Reading side chain replacements in a minibinder against a mosquito glutathione S-transferase

The target is glutathione S-transferase 1, isoform B, from Anopheles gambiae: MDFYYLPGSAPCRAVQMTAAAVGVELNLKLTDLMKGEHMKPEFLKLNPQHCVPTLVDNGFALWESRAIMCYLVEKYGKPCNNDSLYPTDPQKRAIVNQRLYFDMGTLYQRFGDYYYPQIFEGAPANETNFAKIGEALAFLDTFLEGERFVAGGNGYSLADISLYATLTTFEVAGYDFSAYVNVLRWYKSMPELIPASDTNRSWAEAARPFFDKVKH

The starting binder is a helical miniprotein of 77 residues: GKTVFELMIDYIKDFAKENGASYEDLKKAFDRNFSAFLHAYDHFEKFTGDDKVENVFSSLSKFLKDLLEETLEELRQ

Predicted starting complex, target first:
Amino acid sequence: MDFYYLPGSAPCRAVQMTAAAVGVELNLKLTDLMKGEHMKPEFLKLNPQHCVPTLVDNGFALWESRAIMCYLVEKYGKPCNNDSLYPTDPQKRAIVNQRLYFDMGTLYQRFGDYYYPQIFEGAPANETNFAKIGEALAFLDTFLEGERFVAGGNGYSLADISLYATLTTFEVAGYDFSAYVNVLRWYKSMPELIPASDTNRSWAEAARPFFDKVKH
Amino acid sequence: GKTVFELMIDYIKDFAKENGASYEDLKKAFDRNFSAFLHAYDHFEKFTGDDKVENVFSSLSKFLKDLLEETLEELRQ
């Protein structure tokens, strides 16, 4: 199946780790946004929002990394494996989904709300927006109090994969989250559990020059 | 219409001419940092919601200018 991606993109890395977890091989298609590959008619027919990641599985086109992750587990997840990735129990599944929306709409969104106006618009640092990142990390720290996994349970889930990719971007950007002791413990433990976590780390380095060389 | 890449190339050519510098040397610096520009493009569209080529280029050209000025300084040492 074709996977249109950029390696530095946390959503793209989350899909890559999910594919590895369910044993699916991706035909990697690095998408040159600079040359407008995402804006060509053939791409827009696949994804009118012209964004990465975009997956095409036998003619079925899908974007939104967290929707792709759920799709991969539902279609390609092995029935006899641990049901932790995307539990079938409605309450357990609801918590995994809740953590996925938390990652997208709270944690990663607040990181972007603070860093990207400074980077793209030369805006001054906003202390309120910086504090909101810390508040989101405090919520994550609370979810992990007495828990190995962000959504609880006996094994890692899609929520761990999604948040691990997000936190890898925080690390590459130089955000110090070590004061959140449960988050730090969890973050250090994920590489041993999540398949292709080494790929997540090596791909994330593609974004480091952006954070190192970006000035207002 | 031109792509952001084509606008970047035009900028590098103009910068080289205006500063009496080698286009090839400046282009090499751009090529070494191409991943950074790709990720800047991705983040700009996602966090601003602006997909107009001229607006993406306007934002990214600030980073290109800084890179070219640093490269020129290094070449002249």

The binder lays its second helix across the site. On one side are the target's L6, L33 and M34, with the binder's first helix also reaching M34. On the other are the target's aromatic Y116, F120 and F210. Polar groups at the site include the target's D32, H38 and H50. All effects on binding described here, like the structures, come from a prediction model and not from experiments. Each step is compared with the parent sequence, meaning the best design up to that point.

Step 1 changes the binder's V to N at position 4, F to E at position 34 and F to W at position 47, and is predicted to be neutral. N4 still rests on the target's M34, and W47 keeps the old ring's contact with the target's G112 and Y116. E34 gives up packing and puts a negative charge near the target's D32. That looks unfavorable, but any cost is either small or offset. The parent sequence stays.

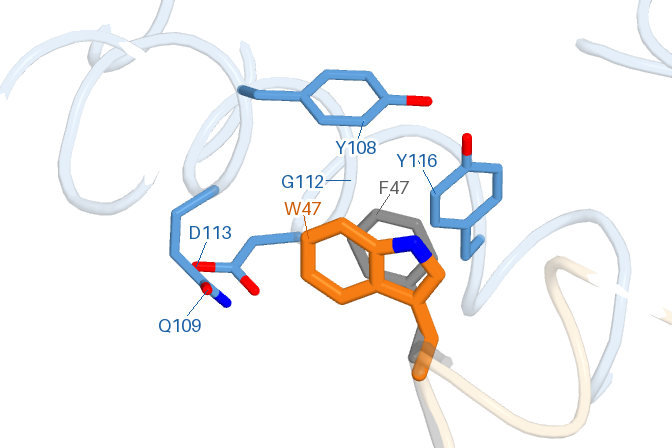
F to W at position 47 is shown near the target's Q109, G112 and Y116, with the old side chain gray, the new one orange and target residues blue. The close-ups each come from a single predicted structure, whose polar contacts are dashed; the text follows the consensus of the predictions, so the two can differ.

Step 2 combines Y to F at position 41, H to S at position 43 and D to E at position 66. It is predicted to weaken binding greatly and is dropped. In the parent sequence, Y41 lies against the target's L33, M34 and H38, H43 hydrogen bonds to the target's Y116 and touches its F120, and D66 has no stable partner. Serine may be too small for that aromatic patch, but the variant's placement is too uncertain to show new contacts.

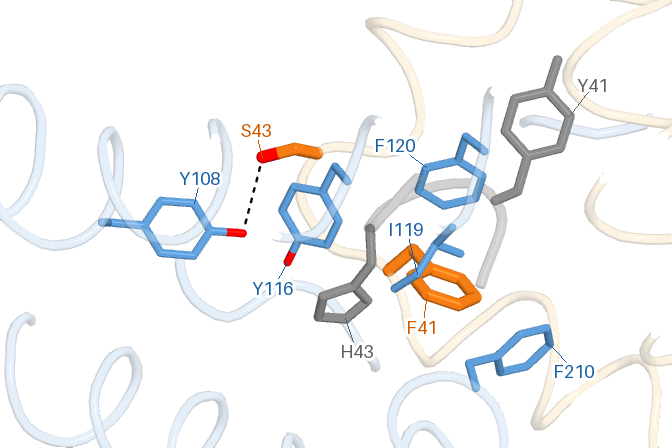
Y to F at position 41 and H to S at position 43 appear with the target's Y116, F120 and F210, the old binder overlaid on the new pose.

Step 3, M to F at position 8 and A to W at position 36, is predicted to be strongly deleterious and is also dropped. M8 originally touches the target's M34, and A36 its P209 and F210. Either ring could be too bulky, though this is a guess because the model cannot settle on how the variant docks.

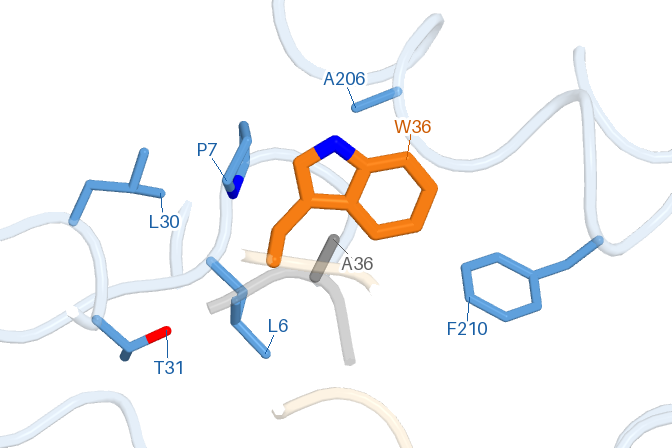
A to W at position 36 appears with the target's P7, A206 and F210, the old binder overlaid on the new pose.

Step 4 brings H to I at position 43, F to Y at position 44 and F to Y at position 47. Together they are predicted to strengthen binding greatly, and this becomes the parent sequence. I43 loses histidine's hydrogen bond but contacts the target's F210 as well as its Y116 and F120, a sensible setting for a branched hydrocarbon. Y44 stays on the target's F120. The ring at 47 leaves the target's Y108 and G112 to lie along its Y116, P117, F120 and E121, hydrogen bonding to that glutamate. Better coverage of the aromatic patch probably explains the gain, though no replacement is tested alone.

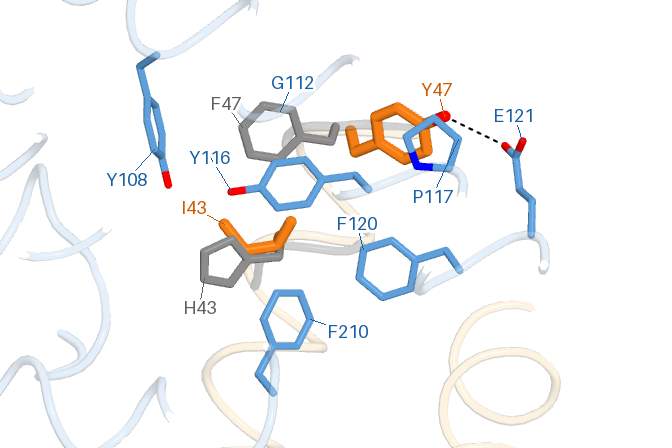
F to Y at position 47 and H to I at position 43 are drawn with the target's Y116, P117, F120, E121 and F210.

Step 5 makes F to Y at position 5, A to M at position 36 and D to N at position 51, a set predicted to be slightly beneficial. All three enter the parent sequence. Y5 keeps the same contacts with the target's M34 and K35, while N51 loses a hydrogen bond to the target's H50. Alanine 36 by now reaches only the target's P209, whereas flexible methionine also reaches its F210, which may supply the small gain.

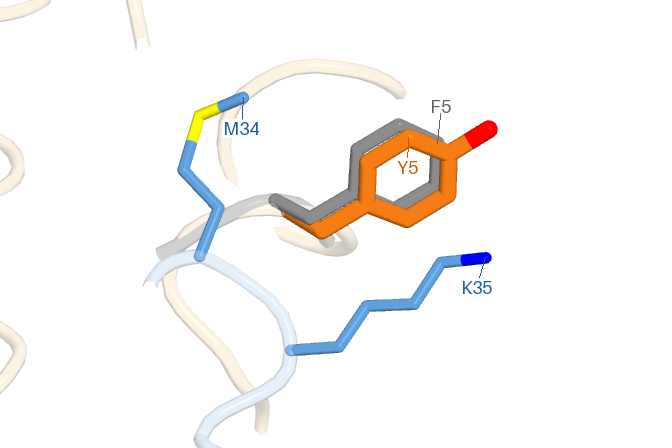
F to Y at position 5 is shown beside the target's M34 and K35.

Step 6 tries Y to V at position 44, E to L at position 45 and S to W at position 59. The combination is predicted to be harmful and is not kept. V44 still touches the target's F120, and W59 adds packing there, but L45 cannot make glutamate's hydrogen bonds to the target's H38 and H50. A salt bridge from the binder's D66 to the target's K213 also disappears. The smaller side chain at 44 or the polar losses could be responsible.

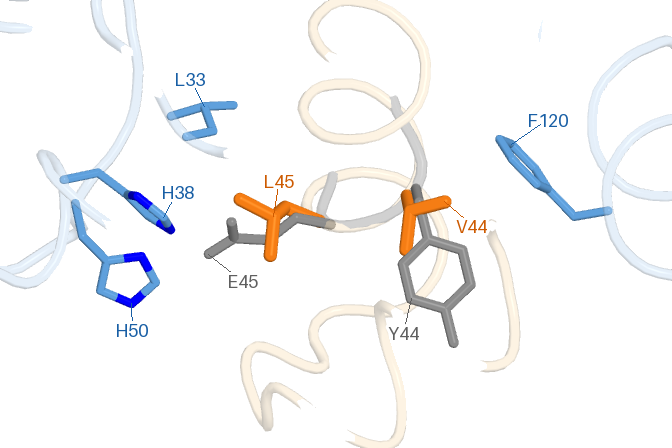
E to L at position 45 and Y to V at position 44 are drawn with the target's H38, H50 and F120.

In step 7, S to L at position 35, E to F at position 45 and F to Y at position 63 are predicted to leave binding about the same, so the parent sequence stands. L35 settles against the target's P7 and A206, which serine only grazes, and Y63 hydrogen bonds to the backbone of the target's F210. F45 trades glutamate's hydrogen bonds for packing against the target's H50. Gains and losses may cancel.

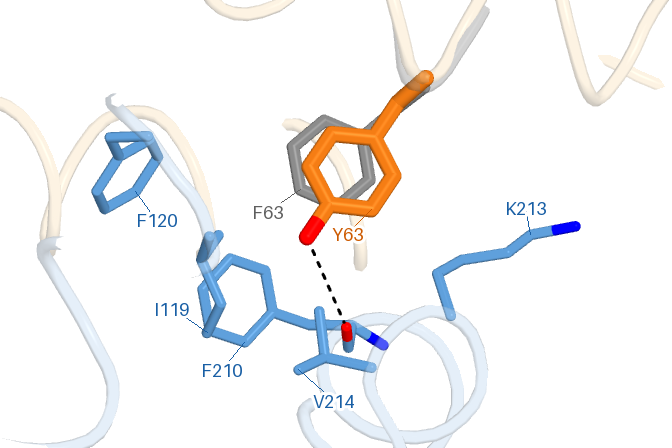
F to Y at position 63 is shown among the target's I119, F210 and K213.

Step 8 changes A to F at position 40, D to N at position 42 and K to W at position 62. It is predicted to weaken binding and is set aside. F40 adds the target's F120 to alanine's contact with F210, but the binder's M36 and F63 both lose that same F210, suggesting that the ring crowds its neighbors. N42 stays on the target's L6 and L33 without its charge, and W62 meets the target's K213.

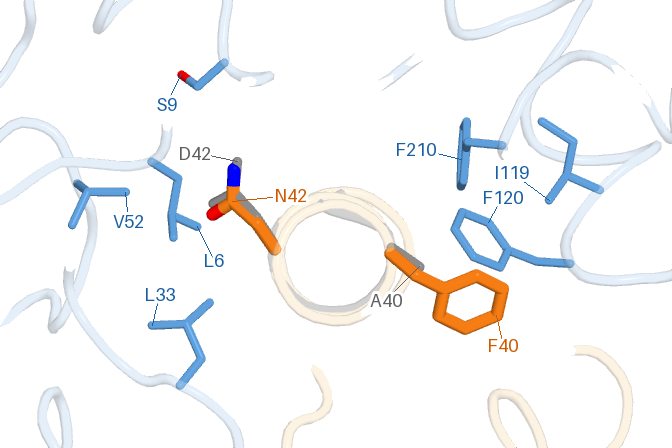
D to N at position 42 and A to F at position 40 appear with the target's L6, L33, F120 and F210.

Step 9, with A to L at position 40, Y to V at position 44 and L to I at position 60, is predicted to be very harmful and is rejected. Position 60 hardly touches the target either way. L40 reaches the target's F120, but the binder's M36 again loses the target's F210, and Y47 comes off the target's P117 and F120. More bulk at 40 and less at 44 plausibly upset the fit.

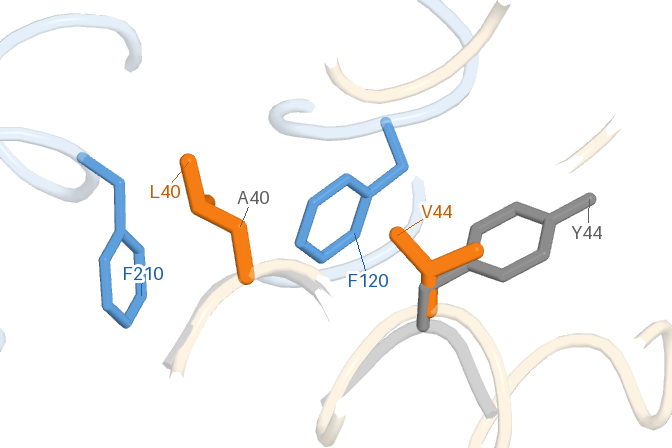
A to L at position 40 and Y to V at position 44 are shown with the target's F120 and F210.

Step 10 introduces M to G at position 36, K to L at position 46 and Y to H at position 47. These are predicted to be deleterious, and the parent sequence is retained. Glycine gives up methionine's packing on the target's P209 and F210, and generally destabilizes helices. L46 loses lysine's hydrogen bond to the backbone of the target's V52. H47 still bonds to the target's E121 but no longer covers its F120.

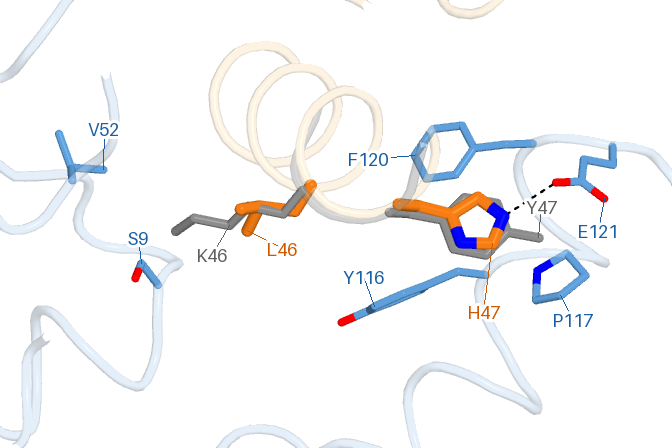
Y to H at position 47 and K to L at position 46 are drawn with the target's V52, Y116, F120 and E121.

Step 11 pairs V to G at position 4 with F to T at position 34. The pair is predicted to weaken binding and is discarded. G4 preserves the backbone hydrogen bond to the target's M34 but loses valine's packing, and T34 only brushes that methionine, where phenylalanine covers both it and the target's D32. Thinner packing around the methionine is the likely cost.

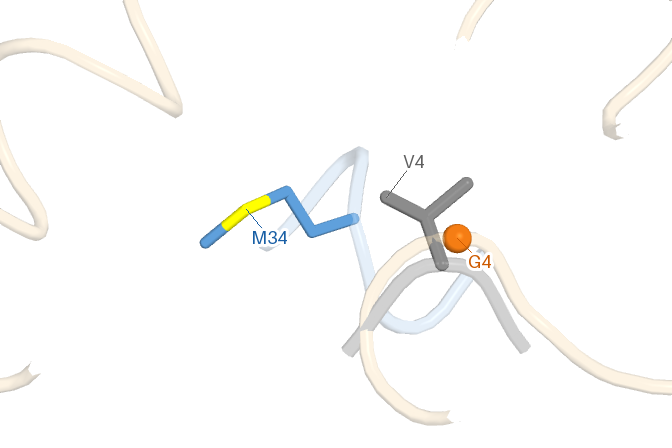
V to G at position 4 is shown next to the target's M34.

Step 12 makes T to E at position 3, H to V at position 39 and K to I at position 46. It is predicted to be harmless but no improvement, so nothing carries forward. E3 stays on the target's K35, and V39 matches histidine's contacts with the target's G8, A207 and F210. The hydrogen bonds from position 46 to the target's V52 and from Y47 to its E121 both vanish, so neither seems essential.

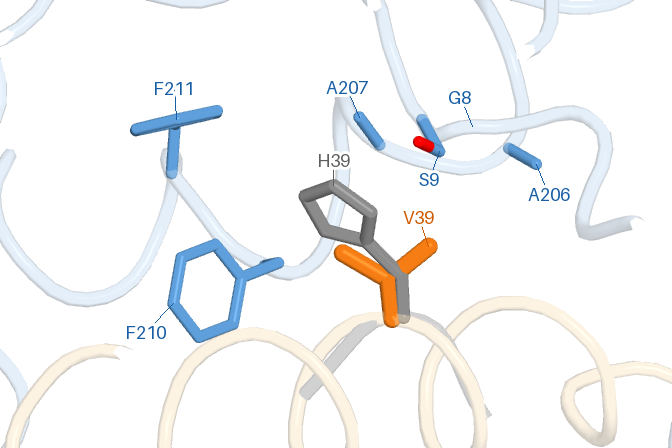
H to V at position 39 appears among the target's G8, A207 and F210.

In step 13, D to V at position 42 and Y to L at position 44 are predicted to weaken binding greatly, and neither is kept. V42 still meets the target's L6 and L33, and L44 its F120, so the direct contacts do not explain the drop. Elsewhere, the binder's H39 moves from the target's A207 and F210 to its L6 and P7, and V4 loses its backbone bond to the target's M34, hinting that the binder shifts.

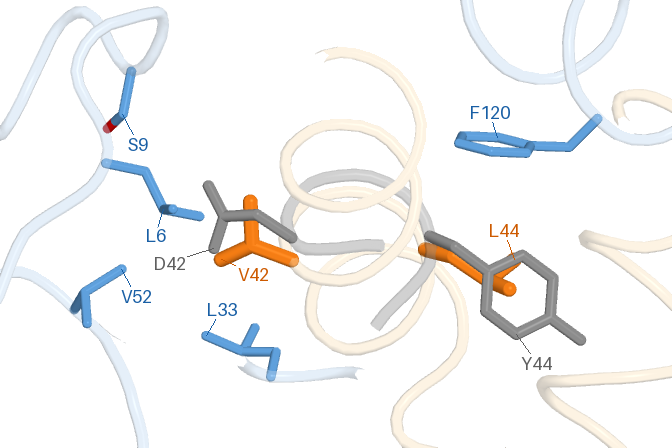
D to V at position 42 and Y to L at position 44 are drawn with the target's L6, L33 and F120.

Step 14 tries T to W at position 3, L to Y at position 38 and E to H at position 45. The set is predicted to be strongly deleterious and is left out. W3 spreads beyond the target's K35 to make new contacts, and H45 keeps a hydrogen bond to the target's H50 but not its H38. Where leucine 38 fits against the target's L6, D32 and M34, tyrosine touches L6 and L30 instead. The binder's H39 and V4 lose the same contacts as in step 13, so the larger side chains may unseat the binder.

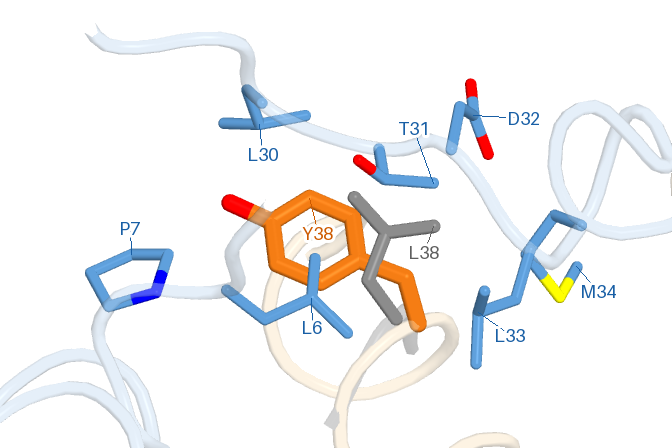
L to Y at position 38 is shown with the target's L6, L30, D32 and M34.

Step 15 combines F to Y at position 34 and S to L at position 35. It is predicted to be helpful, and both are adopted. Y34 keeps the ring's packing on the target's D32 and M34 and adds a hydrogen bond to that aspartate, a natural partner for a hydroxyl. L35 fills out serine's faint contact with the target's P7 and A206. Leucine also appears in the neutral step 7, but with different companions, so the credit cannot be divided.

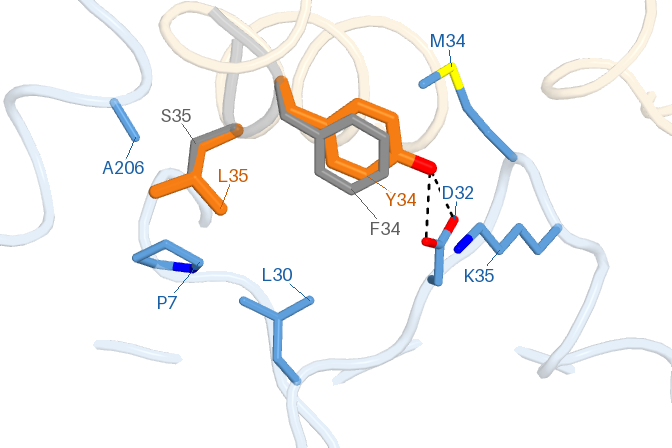
F to Y at position 34 and S to L at position 35 appear with the target's P7, D32, M34 and A206.

The best design carries the replacements from steps 4, 5 and 15, has a confidently modelled interface, and is predicted to bind far better than the start: GKTVYELMIDYIKDFAKENGASYEDLKKAFDRNYLMFLHAYDIYEKYTGDNKVENVFSSLSKFLKDLLEETLEELRQ

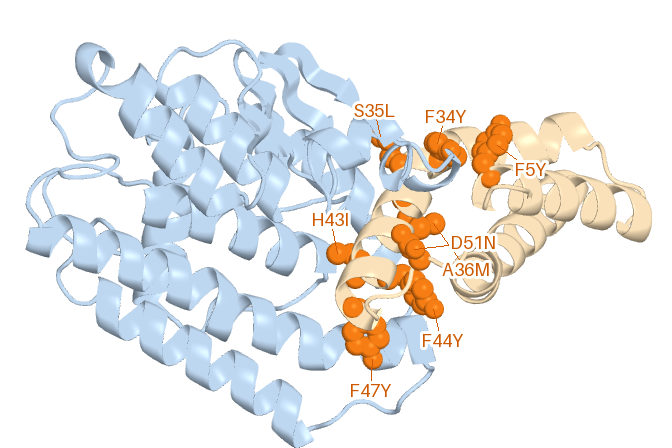
The final complex is shown with the target pale blue, the binder pale orange and the side chains that differ from the start as orange spheres.

For this target, the predictions favor a binder that covers two hydrophobic areas together. The binder's V4, Y5, M8, F30, Y34, F37, L38 and Y41 surround the target's M34, with backbone hydrogen bonds from positions 4 and 5. Facing the target's Y116, F120 and F210, the favored set is methionine at 36, a small alanine at 40, a branched hydrophobic residue at 43 and tyrosines at 44 and 47, supported by the binder's F63. A ring at 34 that can hydrogen bond to the target's D32, paired with leucine at 35, is predicted to add further strength. Binder positions 39, 45 and 46 appear more forgiving, since each accepts a hydrophobic replacement in a neutral variant.

The predictions disfavor variants with bulk at 40, tryptophan or glycine at 36, tyrosine at 38, serine at 43, an aliphatic residue at 44, loss of aspartate at 42, or trimmed side chains at both 4 and 34. Each of these comes with other replacements, so the warnings that recur, at 40, 42 and 44, are the best supported.